Researcher: The surface this nanobody covers is a strand, with its neighbouring loop and helices, on the fructose-specific IIB component of a Bacillota PTS system.

The target sequence is: MKILAVTSCPAGVAHTFMAAEAIEKAAKNAGVAIKVETQGALGIENRIGPDDIKGAAAVVLTNDIPIRERERFNSLKIFNVSSTAMIKSAPKIIEAIEEKI

The starting nanobody is: EVQLLESGGGLVQPGGSLRLSCAASGRTSGIEKMAWFRQAPGKERELVSEIDRRGNTNYADSVKGRFTISRDNSKNTLYLQMNSLKPEDTAVYYCNAEVRYPLYTLFYWGQGTLVTVSS

A model of the two together, with the target as the first chain:
Amino acid sequence: MKILAVTSCPAGVAHTFMAAEAIEKAAKNAGVAIKVETQGALGIENRIGPDDIKGAAAVVLTNDIPIRERERFNSLKIFNVSSTAMIKSAPKIIEAIEEKI
Amino acid sequence: EVQLLESGGGLVQPGGSLRLSCAASGRTSGIEKMAWFRQAPGKERELVSEIDRRGNTNYADSVKGRFTISRDNSKNTLYLQMNSLKPEDTAVYYCNAEVRYPLYTLFYWGQGTLVTVSS
């Protein structure tokens, strides 16, 4: 199973990367393949492309602020999560995704 | 789980009107927001209009003044009144519900209903 994630946080670059790191670690520990895009003030890193979307079962989006280019994901099952919840509860989020797919 | 079933699509002439319906069933008490999206051939699925639990609405600029979203909570049904239809409105229209869970919300999608605006 492969999932996607996009993190973007109003608290700044560090908080954005903390969320990305938390969800990547939780996915790795659960044996779930993941690609995480971060969106910060300086742009988009690790951009999710069309081939990534075709292979994905779901996407997890932080919802503290609107992510850029969100329409890319409208064909997927979309989980919306605060960045705080992603940082604090990533393992439970991965578990919930697995249960829902 | 939430299930969404759209109806009301069809063929209509420019300037005409249609009313779309979306019946929601299942875990409907968790719905925080409902919306209509549309997808024209070769394009991304785009937001048309949304309405939250309090009745606050939002519309895409391209449909403001022509479309009206509404919700009947007693029937768990979402509506889209589409007036002054244009060929550019031709698309598959999808019902969407954002459902609250403890740590996240999840988007649920209907299967879509086709609206064709043509002479």
């Amino acid at each position: 199973m492969k999932i996607l994630a996009v993190t973007s946080c109003p608290a700044g670059v560090a908080h954005t990367f903390m969320a990305a790191e938390a969800i990547e670690k939780a996915a790795k520990n659960a044996g779930v393949a993941i690609k995480v895009e971060t969106q910060g003030a300086l742009g988009i890193e690790n951009r999710i492309g069309p081939d990534d979307i075709k292979g994905a079962a779901a996407v997890v989006l932080t919802n503290d602020i609107p992510i850029r280019e969100r329409e890319r994901f409208n064909s997927l099952k979309i989980f919306n999560v605060s960045s705080t919840a992603m940082i604090k509860s990533a393992p439970k989020i991965i578990e919930a995704i697995e249960e829902k797919i | 789980e939430v299930q969404l079933l759209e109806s009301g699509g069809g063929l209509v002439q420019p300037g005409g009107s249609l009313r779309l319906s979306c019946a929601a069933s299942g875990r409907t008490s968790g719905i925080e927001k409902m919306a209509w999206f549309r997808q024209a051939p070769g394009k991304e699925r785009e937001l048309v209009s949304e309405i939250d639990r309090r009745g606050n609405t939002n519309y895409a600029d391209s449909v403001k003044g022509r479309f009206t979203i509404s919700r009947d909570n007693s029937k768990n049904t979402l509506y889209l009144q589409m007036n002054s239809l244009k060929p550019e409105d031709t698309a598959v229209y999808y019902c969407n519900a954002e459902v609250r869970y403890p740590l996240y919300t999840l988007f649920y999608w209907g299967q879509g209903t086709l609206v064709t605006v043509s002479s």

How do they meet?

Modeller: All structures and binding effects here are computed, not measured. Numbering runs sequentially along each chain, not by an antibody scheme. In the binder's CDR3, T105 and F107 form backbone hydrogen bonds with target strand residues N80 and I78, while Y104 and L106 rest against target F79.

Researcher: The first round is T105P. What happens?

Modeller: It is a far poorer predicted binder. T105 hydrogen-bonds to target N80 backbone to backbone and through a second link; with proline, no reliable pose emerges. Proline lacks an amide hydrogen and constrains the backbone, which probably disrupts strand pairing.

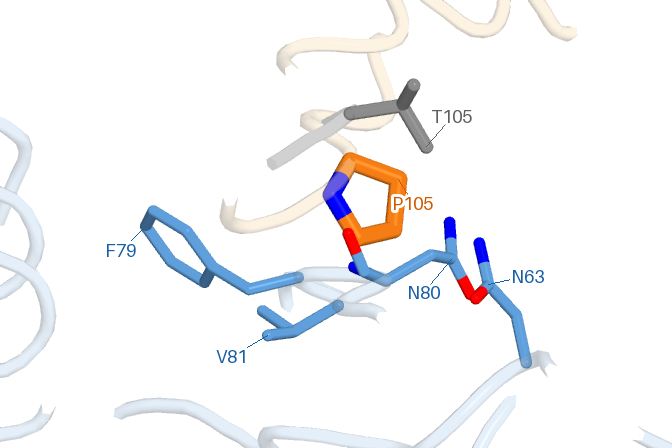
T105P is overlaid on the earlier pose near target F79, N80 and V81, with the old side chain gray, the new orange and target residues blue. In every panel, a dashed line is a polar contact in that particular model; the text follows the consensus of the predictions, so the two can differ.

Researcher: And T105V?

Modeller: That is expected to hurt badly. Threonine's bonds to target N80 give way to an uncertain placement. Valine has nearly the same shape, with a methyl replacing the hydroxyl, suggesting that polarity matters here.

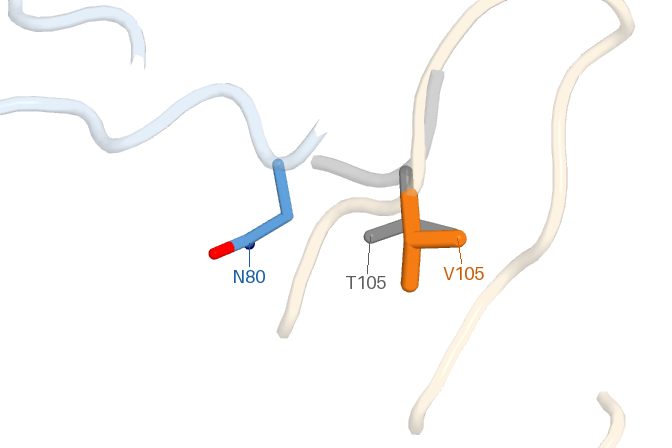
T105V is shown beside target N80.

Researcher: What about N58G, in CDR2?

Modeller: Predicted binding is essentially unchanged. Neither residue keeps a lasting contact with the target, and the starting sequence remains the working design.

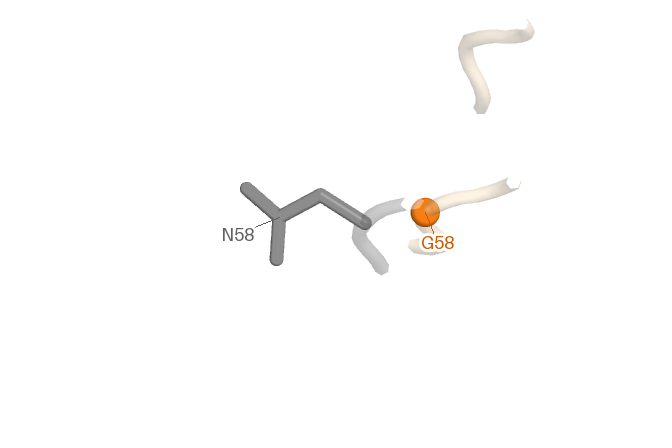
N58G is shown with no target residue close enough to draw.

Researcher: What does T105S do?

Modeller: It gives a better predicted binder and becomes the working design. Serine keeps the backbone bond to target N80, though not the second link. Binder F107 gains packing against N80, while framework E44 leaves target E71. A smaller, still polar side chain may let the strands settle together.

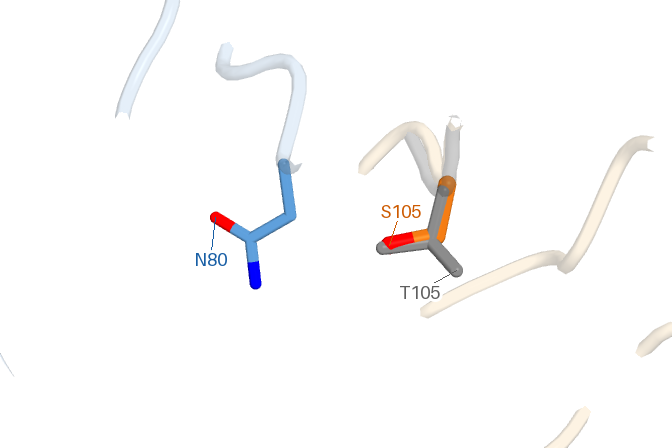
T105S is shown beside target N80.

Researcher: How does L103V fare, also in CDR3?

Modeller: It is predicted to bind more weakly, so leucine stays. Leucine lies against target helix residues S89 and K92, whereas valine meets I93 instead, perhaps lacking the reach.

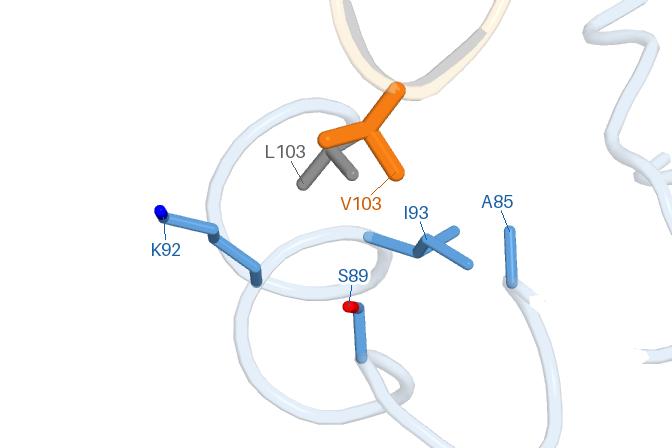
L103V appears with target A85, S89, K92 and I93.

Researcher: And S105Y?

Modeller: Predicted binding is much weaker. Serine pairs with target N80, but the tyrosine variant cannot be placed with confidence. The ring is probably too bulky here.

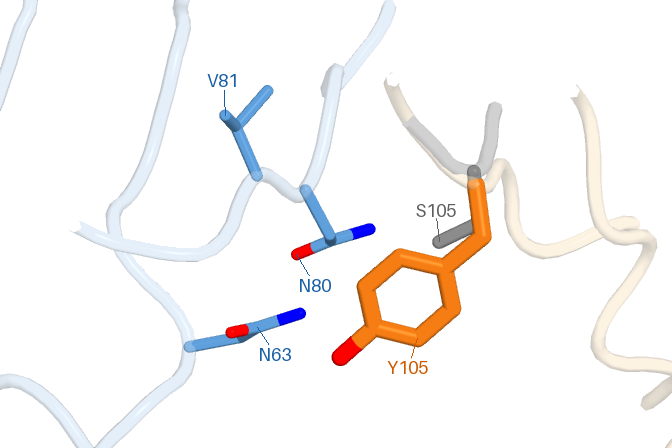
S105Y appears with target N63, N80 and V81.

Researcher: What comes of F107Y?

Modeller: It makes a much poorer predicted binder. Tyrosine keeps the backbone bond to target I78 and the packing against I78 and N80, and even adds a hydrogen bond to N80. These contacts don't explain the loss.

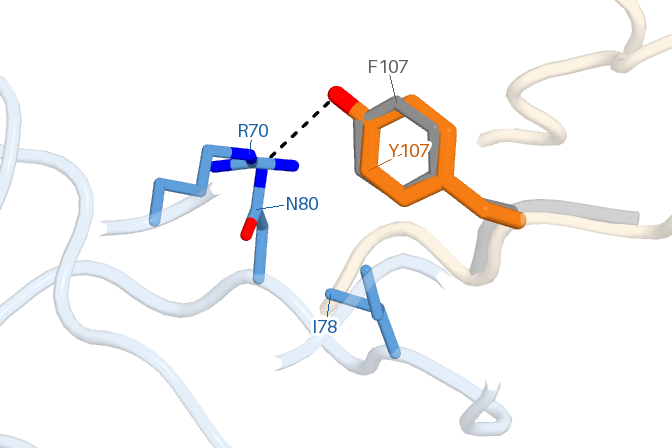
F107Y is shown among target R70, I78 and N80.

Researcher: This round is L106V.

Modeller: The edit is expected to help, and joins the working design. Valine touches target K77, F79 and K100, as leucine does. Binder Y104 gains contact with K100, and Y108 with K77, while binder Y101 loses a hydrogen bond to K100 and L103 leaves target S89. Valine's preference for strands may steady the pairing.

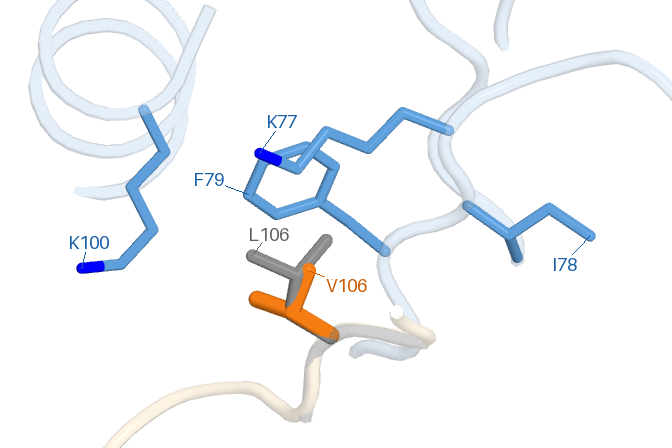
L106V appears with target K77, I78, F79 and K100.

Researcher: What about R54D, L103I and Y108W together?

Modeller: The variant is predicted to bind more tightly, and all three carry forward. In CDR3, W108 spans target K77 and K100, where tyrosine meets only K77, and Y104 gains target V81. I103 trades packing against target K92 for glancing contacts with V81 and the helix. Position 54, in CDR2, has no stable contact either way. A broad ring suits lysine's long carbon chain, but no edit can be credited alone.

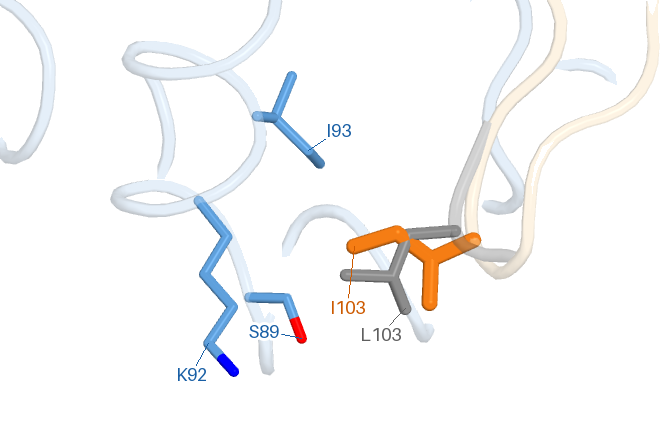
L103I is shown with target S89, K92 and I93.

Researcher: And S105V on this working design?

Modeller: It is a far poorer predicted binder. Serine's pairing with target N80 gives way to no dependable pose, again suggesting that a branched, nonpolar side chain fits badly.

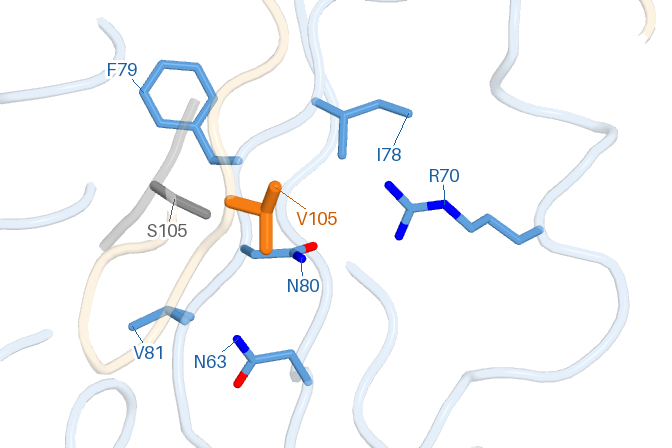
S105V is overlaid on the earlier pose near target I78, F79, N80 and V81.

Researcher: What does Y104L do?

Modeller: It is expected to hurt. Tyrosine bridges target strand residues F79 and V81 and helix residues A96 and K100; leucine keeps only the strand pair. Binder W108 also loses K100, although I103 gains target I93. The ring's reach seems useful.

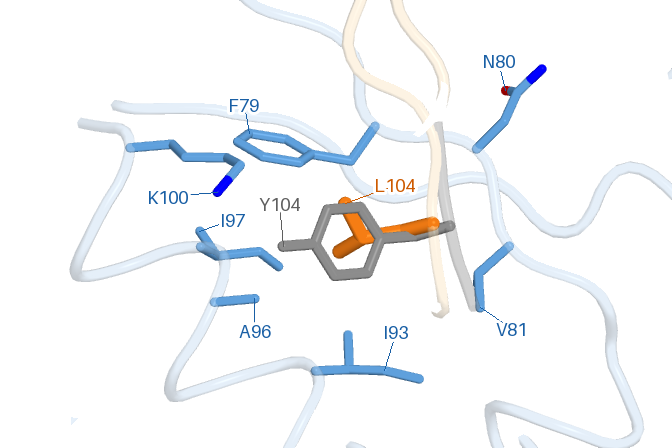
Y104L appears with target F79, V81, A96 and K100.

Researcher: How about Y104N, S105L and V106F?

Modeller: Together they are predicted to weaken binding greatly. The old residues engage target K77, F79, N80, V81, A96 and K100, while the variant has no trustworthy placement. This round cannot apportion the blame.

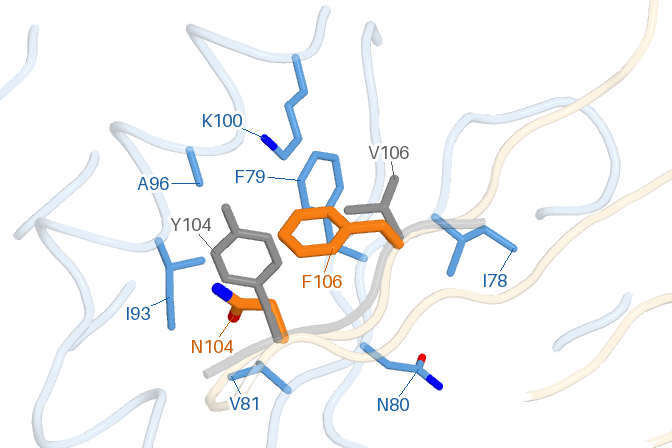
V106F and Y104N are overlaid on the earlier pose near target F79, V81, A96 and K100.

Researcher: And Y104P?

Modeller: Expect much weaker binding. No reliable pose remains, plausibly because proline removes the ring covering target F79 and A96 and restricts the backbone beside the paired strand.

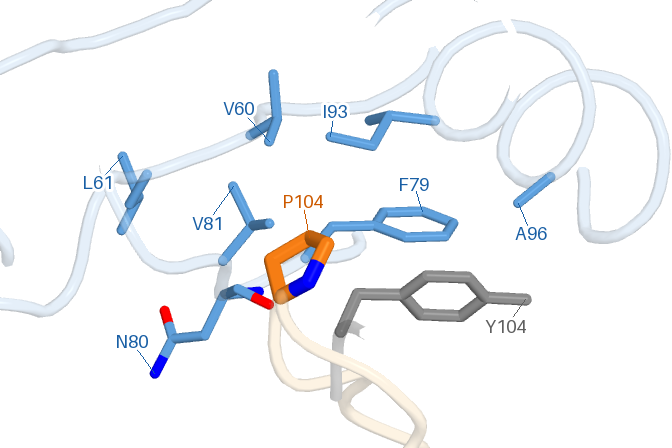
Y104P is overlaid on the earlier pose near target F79, V81 and A96.

Researcher: This round combines Y104W, V106Y and F107Y.

Modeller: That is a much poorer predicted binder. W104 keeps target F79 and A96 but loses V81 and K100. Y106 adds target I78, and Y107 adds hydrogen bonds to target R70 and N80. Binder I103 gains target S89, but Y101 loses target K100 and W108 loses target K77. F107Y is costly alone in an earlier design, so it may contribute.

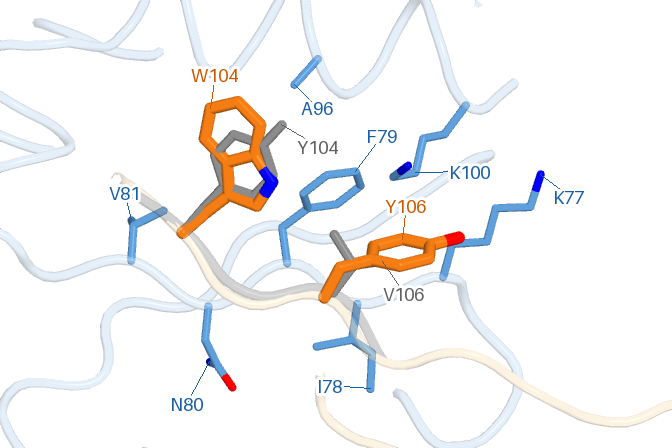
Y104W and V106Y appear with target K77, F79, A96 and K100.

Researcher: What about Y104N alone?

Modeller: It is expected to hurt severely. Tyrosine's bridge from strand to helix gives way to an uncertain pose. A short polar amide probably covers target F79, V81 and A96 poorly.

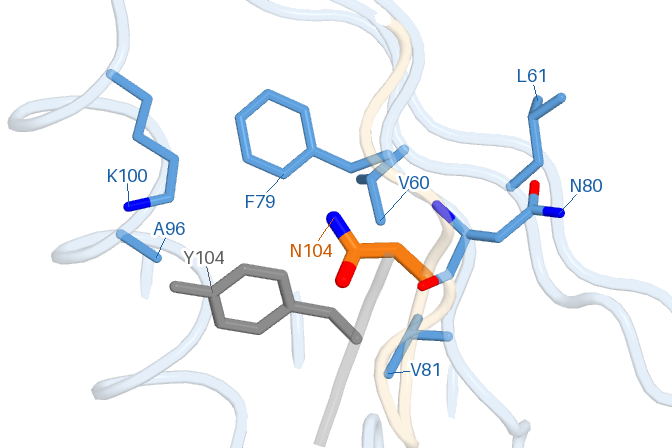
Y104N is overlaid on the earlier pose near target F79, V81, A96 and K100.

Researcher: And Y101E, S105V and V106L?

Modeller: The variant is predicted to bind far more weakly. In the working design, Y101 and V106 touch target K100 and S105 pairs with target N80; here no placement is convincing. S105V could suffice, given its effect alone, so glutamate's role stays unknown.

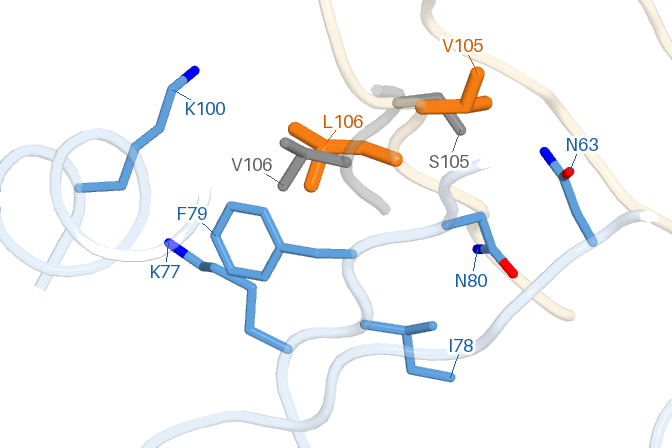
V106L and S105V appear with target K77, F79, N80 and K100.

Researcher: What of Y101G, S105L and F107Y?

Modeller: They make a far poorer predicted binder. The old contacts with target K100, N80 and I78 give way to no settled pose. Bulk at 105 and tyrosine at 107 are plausible causes, but aren't separated here.

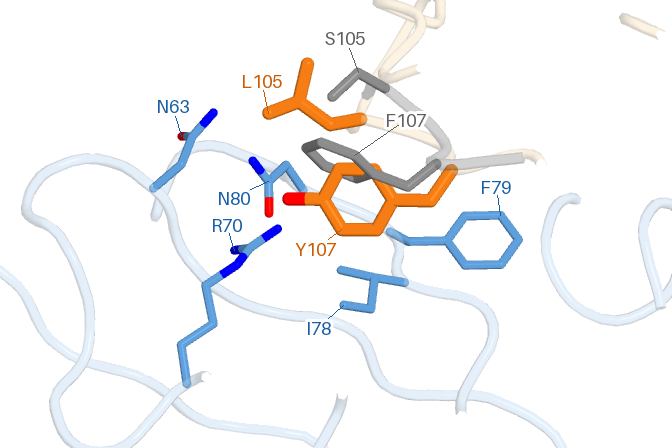
F107Y and S105L are overlaid on the earlier pose near target R70, I78 and N80.

Researcher: Which design comes out best?

Modeller: The one carrying R54D, L103I, T105S, L106V and Y108W. It is a far better predicted binder than the start, with a confidently modelled interface.

Its sequence is: EVQLLESGGGLVQPGGSLRLSCAASGRTSGIEKMAWFRQAPGKERELVSEIDRDGNTNYADSVKGRFTISRDNSKNTLYLQMNSLKPEDTAVYYCNAEVRYPIYSVFWWGQGTLVTVSS

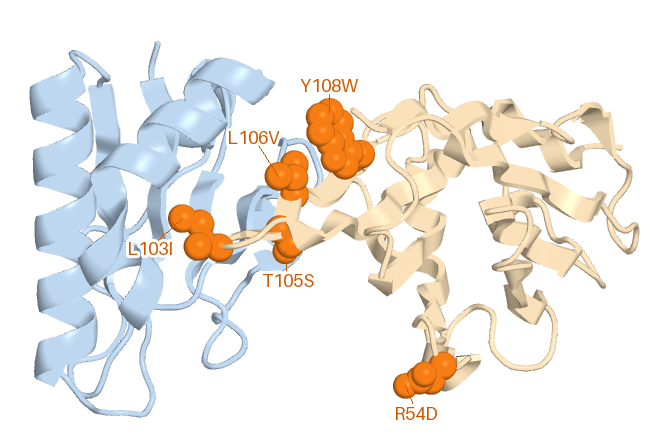
The final complex shows the target in pale blue, the binder in pale orange and side chains changed from the start as orange spheres.

Researcher: So what does this target want from a binder?

Modeller: The predictions favor a CDR3 that pairs with the target strand, binder 105 to N80 and 107 to I78. Position 105 does best small and polar, with serine ahead of threonine, and 107 prefers phenylalanine to tyrosine. Tyrosine at 104 bridges strand and helix, while compact valine at 106 sits against target K77, F79 and K100. Binder Y101 and W108 lay rings against the lysines, though their separate contributions are untested, and framework F37, R45 and W109 gather around target N74.

The predictions disfavor proline, valine or bulk at 105, leucine, asparagine or proline at 104, and valine at 103. They also caution against treating an extra hydrogen bond as a gain in itself: tyrosine at 107 adds one, yet is predicted to bind far more weakly.